# Mutating a minibinder against an Enterococcus VRR-NUC domain-containing protein

The target was a VRR-NUC domain-containing protein from Enterococcus.

Target sequence: MNELDLQKQIRNSLKVIGHDCWKVDTGPVKRASHKQMNIEKGFPDLFGFRKDDKRIFFIEIKMPKGKLKQEQKEFLLDKNRKGCLNGVARNLVEAIEIIQGTRTIENELEEEK

Starting binder sequence: QKLDFDGIKKEVEDFLKKNYDLSPKEDNSKAYYAAAQIAEAIQEVKKNGSSDDHKDKAFEKADKQIAENTGVSDTKAKKAYKKIFDKYLKKAQ

The predicted pose of the binder on its target:
């Protein structure tokens, strides 16, 4: 199973649970000009609203040994400071922890140490 | 019919609390995960048809995932999850 398949599986699981959840195409956006991007650099693979209270969440999906890019870390740290649900998930359990507010980007940074 | 995820989660959580000594964090996380797997199995049956073969395959897949990711794998747990799966599948049809 590759990372795209994992993204689809986690998004589908969150939708089955009842959350609003969108998969974001974070690849290059084709434009007439090379100077602008439609999506902030480092924007995570999934975002949405928790069904219970509509709190916004941001979830970066990685394979078990995948590492965050600096811009991904900076994005999630910023959302963490702003009080959004956020984090990195390598499986559905971790995605659920993010939705429940018990996993954030800080857990990922601690695990990297 | 809409899938009643909150009902599924409550019944799974009640079962786990009654039958296992789990920490509050483990109990909540494991109940949510198990409920998610049961909910996915129900949706898979609704999508693919309600034959006994489809129901058995969908449930067995969910049960395997729950056992692997929660560490609760005994026959008592499997029976409880199957009862919840059957109940909420019927309600969702």
């Amino acid at each position: 199973m590759n990372e795209l398949d994992l993204q689809k599986q986690i998004r589908n699981s969150l939708k089955v649970i009842g959350h609003d959840c969108w998969k974001v195409d974070t690849g290059p956006v084709k434009r007439a000009s090379h100077k602008q991007m439609n999506i902030e650099k480092g924007f995570p693979d999934l975002f949405g609203f928790r069904k219970d209270d509509k709190r916004i969440f941001f979830i970066e999906i990685k394979m078990p040994k995948g590492k965050l890019k600096q811009e991904q870390k900076e994005f999630l740290l910023d959302k963490n400071r702003k009080g959004c649900l956020n984090g990195v998930a390598r499986n559905l359990v971790e995605a659920i922890e993010i939705i429940q507010g018990t996993r954030t980007i800080e857990n990922e940074l601690e695990e990297e140490k | 019919q809409k899938l009643d995820f909150d009902g599924i989660k409550k019944e799974v959580e009640d079962f786990l609390k009654k039958n296992y000594d789990l920490s509050p964090k483990e109990d909540n996380s494991k109940a949510y995960y198990a409920a998610a797997q049961i909910a996915e199995a129900i949706q898979e049956v609704k999508k693919n048809g309600s034959s006994d073969d489809h129901k058995d395959k969908a449930f067995e897949k969910a049960d395997k995932q729950i056992a692997e990711n929660t560490g609760v794998s005994d026959t008592k747990a499997k029976k409880a999850y199957k009862k919840i799966f059957d109940k909420y599948l019927k309600k969702a049809q």

Every structure and outcome described here reflects how a computational model saw the interface, and none was measured in a laboratory.

1. Y32I, in the binder's second helix, made the starting design far less likely to bind, by the model. Tyr32 had rested against the target's Ile17, Ile96 and Gln100 and formed a hydrogen bond with its His19, whereas the mutant could not be placed reliably. Isoleucine is hydrophobic too, but it lacks the long ring and the hydroxyl, and either loss may have mattered.

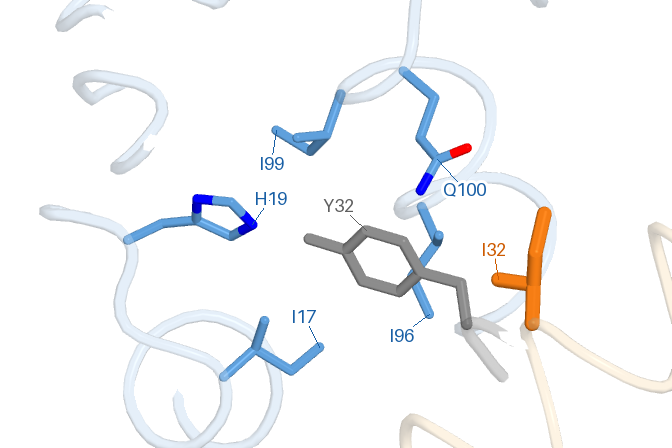
Y32I, with the old side chain in gray, the new one in orange, and target residues Ile17, His19, Ile96, Ile99 and Gln100 in blue. In every panel, a dashed line is a polar contact in that particular model; the text goes by what most predictions agree on, which may be fewer bonds.

2. D27V, also in helix 2, was predicted to be very helpful, and this mutant became the working design. Neither Asp27 nor Val27 made lasting contact with the target, so direct contacts do not explain the gain. Removing a negative charge may have acted indirectly, through the binder's own structure.

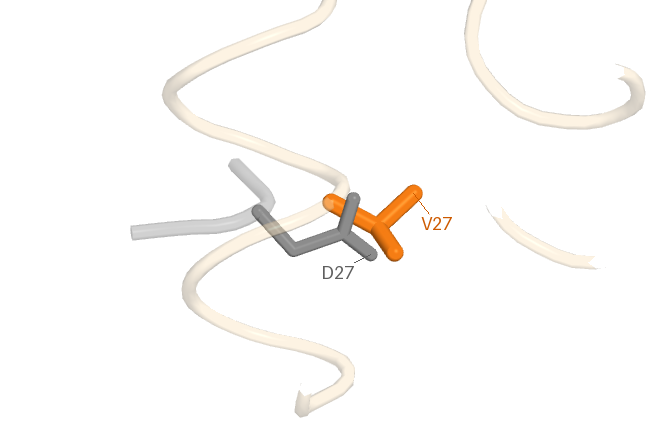
D27V, with no target residue near enough to be drawn.

3. F5W, in helix 1, was predicted to be very harmful. Phe5 had lain against Ile17 and Lys51 of the target, but with tryptophan the model found no dependable arrangement for the complex. The larger double ring may have fitted that space poorly.

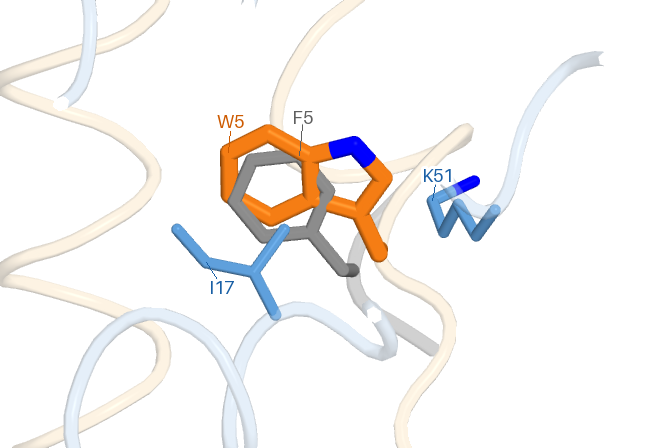
F5W beside target residues Ile17 and Lys51.

4. With F5V, the model rated binding far less likely. The phenyl ring that had met the target's Ile17 and Lys51 was gone, and the binder's position became uncertain. Valine is short and branches close to the backbone, so it probably could not cover the same surface.

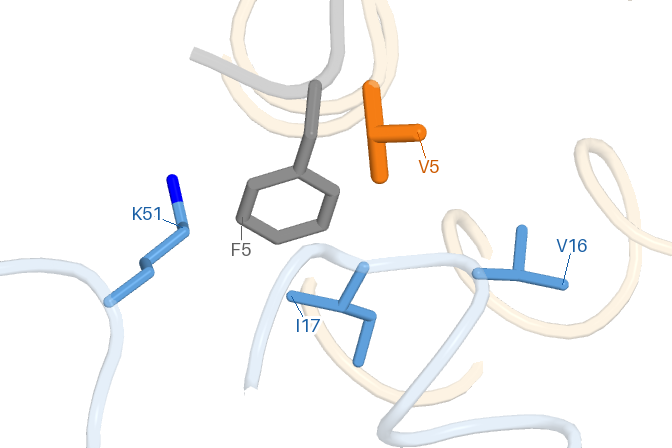
F5V with target residues Val16, Ile17 and Lys51.

5. E40L, in helix 2, made binding more likely, by the model, and joined D27V in the working design. Glu40 had formed a hydrogen bond with the target's Ser13, while Leu40 settled against both Ser13 and Val16. Covering the nonpolar valine was plausibly worth more than a hydrogen bond from a charged group, which must shed water to form it.

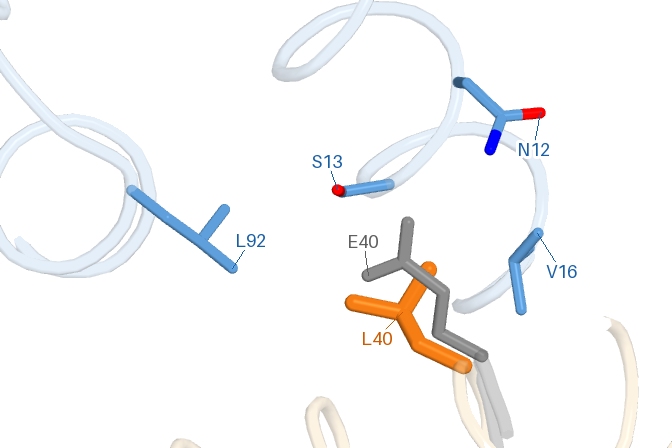
E40L among target residues Asn12, Ser13, Val16 and Leu92.

6. Y32I, repeated with Val27 and Leu40 in place, was again predicted to be very harmful. Without the tyrosine's contacts to the target's Ile17, Ile96 and Gln100, or its hydrogen bond to His19, no trustworthy complex emerged. The gains elsewhere evidently could not compensate.

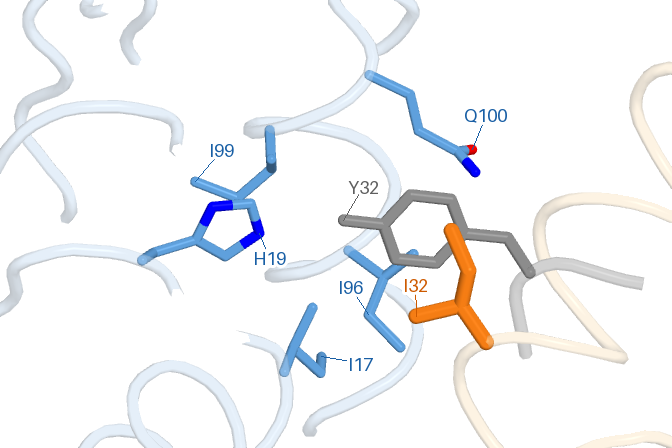
Y32I near target residues Ile17, His19, Ile96 and Gln100.

7. A39R left the binder far less likely to bind in the model's view. Ala39, in helix 2, had only grazed the target's Val16, and the arginine mutant had no well-defined position on the target. A long, charged side chain probably suited neither the room available nor the nonpolar surface opposite.

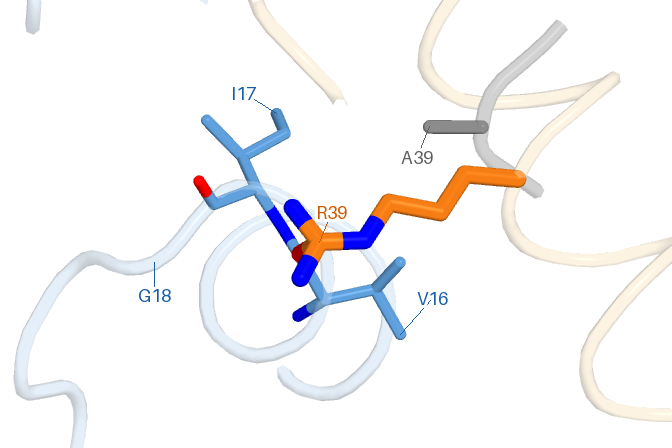
A39R with target residues Val16, Ile17 and Gly18.

8. A36L, in helix 2, was predicted to be harmless, but it brought no advantage and was not kept. Ala36 had touched the target's Ile17, and Leu36 also reached Ser13, Leu92 and Ile96. Elsewhere, binder Gln43 gained a hydrogen bond to target Asn12, while binder Tyr33 and Leu40 lost contact with target Ile96 and Ser13, respectively. The leucine seems partly to have taken over surface that its neighbors already covered.

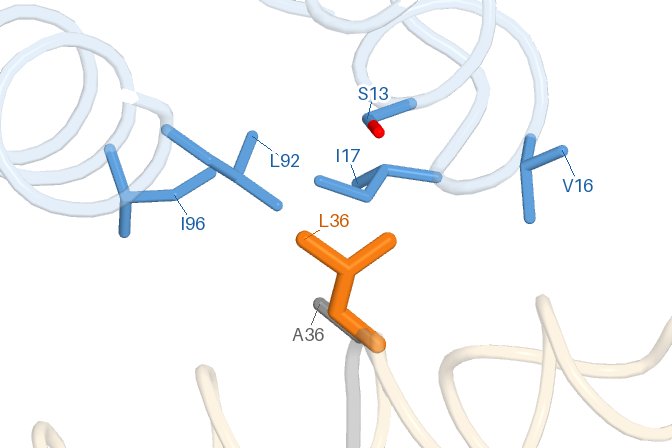
A36L among target residues Ser13, Val16, Ile17, Leu92 and Ile96.

9. The model judged A39L harmful. Leu39 pressed against the target's Val16, which Ala39 had scarcely reached, so the added contact does not account for the loss. Together with the arginine result, this suggests that position 39 is best left small, perhaps so that helix 2 can lie close to the target.

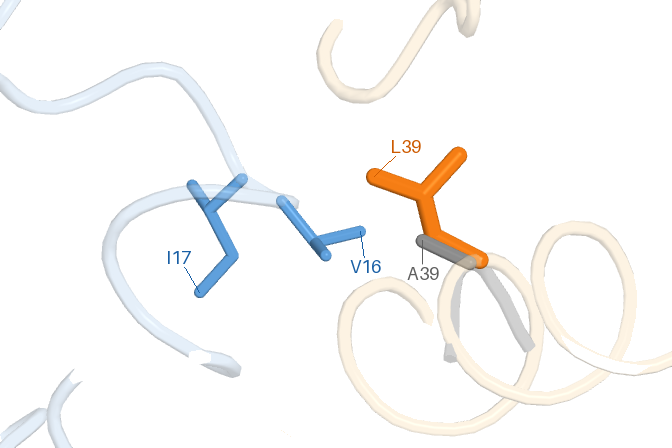
A39L beside target residues Val16 and Ile17.

10. L3I, in the loop at the binder's N terminus, was predicted to be helpful and entered the working design. Leu3 and Ile3 both merely brushed the target's Val16. Elsewhere, binder Gln43 gained a hydrogen bond to target Asn12, and binder Asp6 no longer sat near the like charge of target Asp52. Both shifts are chemically favorable, though neither need have caused the gain.

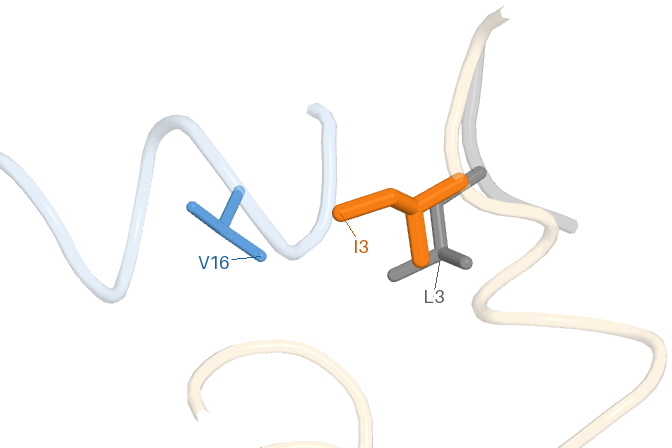
L3I beside target residue Val16.

11. Q43D, in helix 2, left the binder about as likely to bind, by the model, and Gln43 was retained. The shorter Asp43 still met the target's Val16 but lost the hydrogen bond to Asn12, and binder Asp6 was again close to target Asp52. Both shifts seen with L3I were thus reversed at no evident cost, which suggests that neither counted for much.

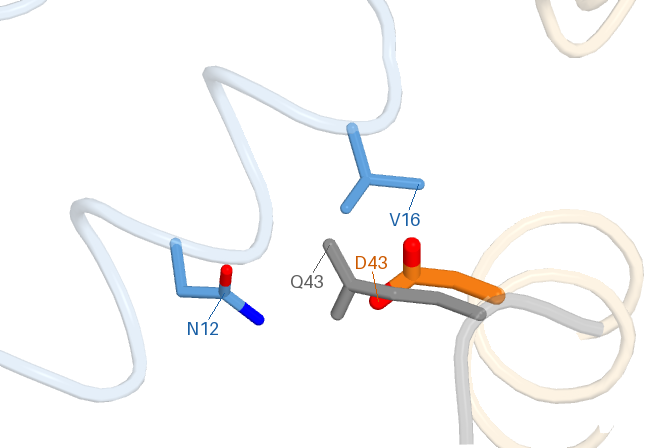
Q43D with target residues Asn12 and Val16.

12. F5L was predicted to do great harm. The binder shifted on the target, and Leu5 lay against target Asn91 and Val93 instead of Ile17. Binder Asp6 lost its salt bridge to target Lys51, and binder Tyr32 lost both its contact with target Ile17 and its hydrogen bond to His19. The flat ring of Phe5 may therefore have helped to set the orientation of the whole binder.

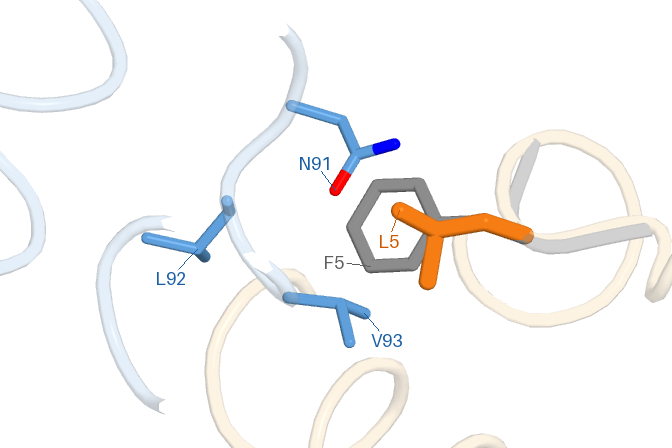
F5L with target residues Asn91, Leu92 and Val93, the old binder overlaid on the new pose.

13. By the model, the F5R mutant was far less likely to bind. Phe5 had leaned on the target's Ile17, but with arginine no reliable binding mode appeared. A positive charge is probably a poor match for that nonpolar side chain, especially with the target's Lys51 nearby.

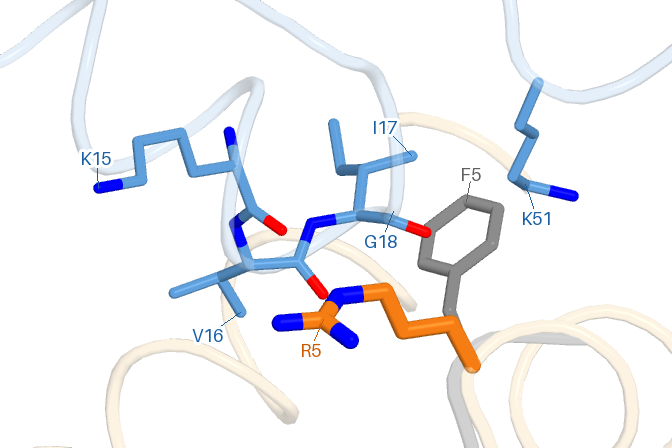
F5R overlaid on the earlier design's pose, with target residues Lys15, Val16, Ile17, Gly18 and Lys51.

14. F5M was also predicted to be very harmful. Once methionine replaced the ring that met the target's Ile17, the model could not settle on a placement. Methionine is nonpolar and fairly large but also flexible, so the position seemed to require a particular shape as well as hydrophobicity.

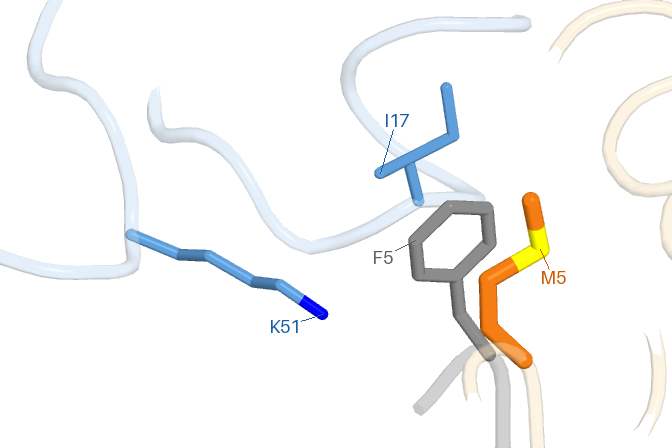
F5M beside target residues Ile17 and Lys51.

15. F5W, now tested alongside Ile3 and Leu40, again made binding far less likely in the model. This time the mutant could be placed, with Trp5 touching the target's Ile17, as Phe5 had, and also its Lys51. These contacts do not explain the loss, although the bulkier ring may have sat awkwardly.

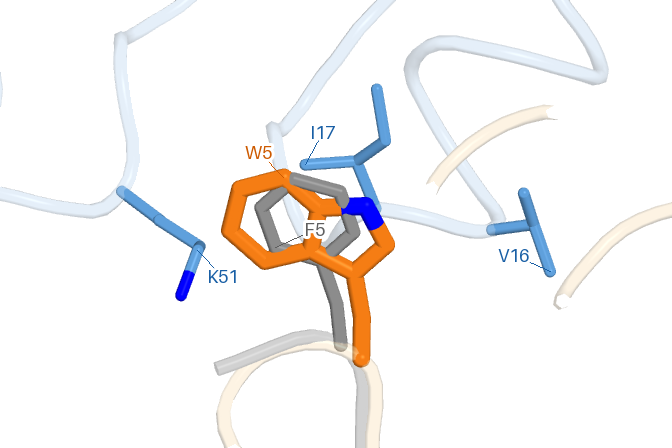
F5W with target residues Val16, Ile17 and Lys51.

16. For F5A, the predicted effect was very harmful. Trimming the side chain to a methyl group removed the ring that had covered the target's Ile17, and no convincing complex remained. Since smaller, larger, flexible and charged replacements all fared badly, the fit of phenylalanine appeared to be quite specific.

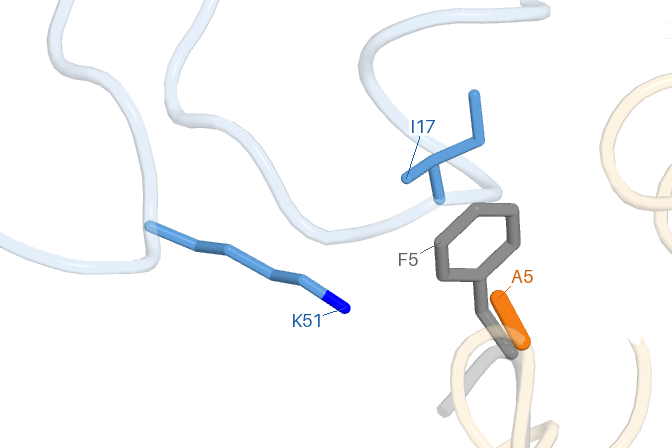
F5A near target residues Ile17 and Lys51.

17. F15E, in helix 1, was predicted to be neutral and was not carried forward. Neither Phe15 nor Glu15 touched the target consistently, which probably explains why so large a chemical change was tolerated here when Phe5, in the same helix, was so sensitive.

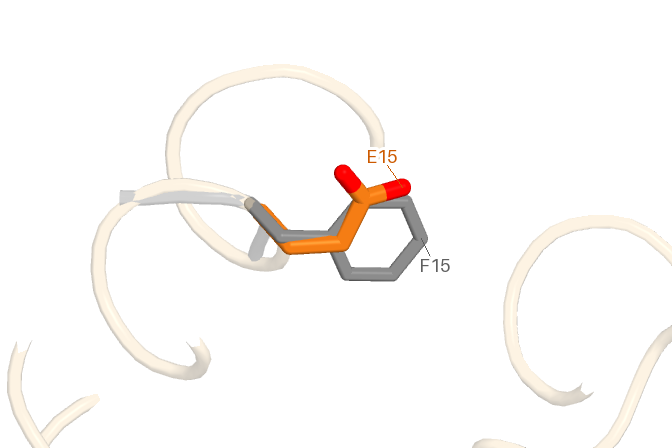
F15E, with no target residue within drawing range.

18. A36L, retested with Ile3 present, made binding neither more nor less likely, by the model, and Ala36 stayed. Leu36 again added the target's Ser13, Leu92 and Ile96 to the alanine's contact with Ile17, while binder Leu40 again parted from Ser13. The position apparently had room for leucine, but filling it brought no net benefit.

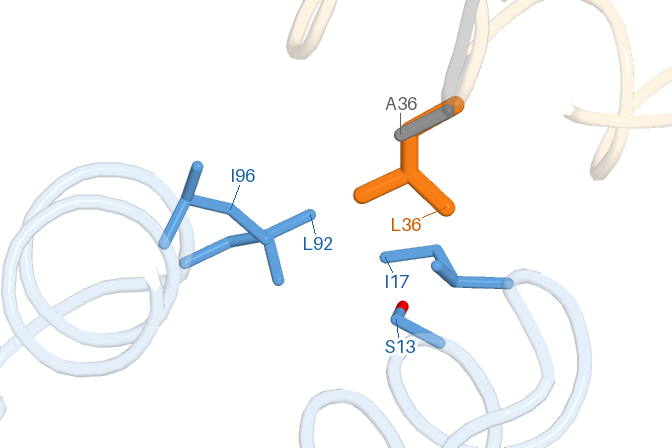
A36L with target residues Ser13, Ile17, Leu92 and Ile96.

The best design of the series carried L3I, D27V and E40L. By the model, it was far more likely to bind than the starting design, and its interface was predicted with confidence.

Final binder sequence: QKIDFDGIKKEVEDFLKKNYDLSPKEVNSKAYYAAAQIALAIQEVKKNGSSDDHKDKAFEKADKQIAENTGVSDTKAKKAYKKIFDKYLKKAQ

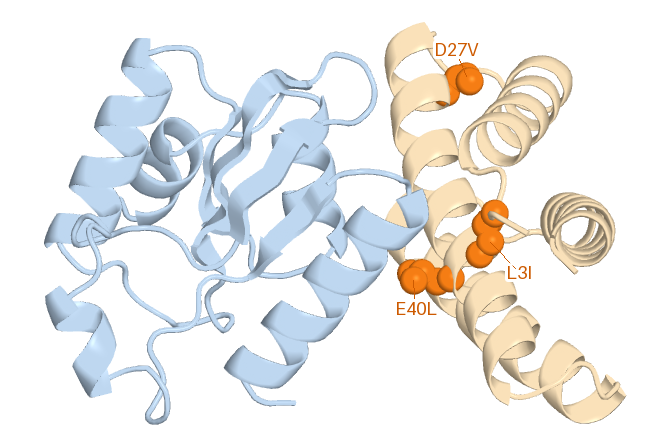
The final complex, with the target in pale blue, the binder in pale orange, and the side chains that differ from the start as orange spheres.

Taken together, the predictions favored a binder that covered the target's hydrophobic helical surface at Val16, Ile17, Leu92, Val93 and Ile96. Two aromatic binder residues appeared to carry the interface: Phe5, against target Ile17, and Tyr32, which spanned target Ile17, Ile96 and Gln100 and hydrogen-bonded to His19. Binder Tyr33 covered target Leu92, Val93 and Ile96, binder Asn69 met target Val93, and binder Asp6 paired with target Lys51, although these positions were never mutated and their importance remained untested.

Elsewhere in the binder, the predictions favored nonpolar leucine over glutamate at position 40, facing target Ser13 and Val16, and a small alanine at 39. They also preferred valine at 27 and isoleucine at 3, for reasons the contacts left unclear, while positions 15, 36 and 43 tolerated the replacements tried. They argued against replacing Phe5, even with another hydrophobic or aromatic residue, against giving up the ring and hydroxyl of Tyr32, and against adding bulk at 39. Extra contact with the target was not in itself enough to improve predicted binding.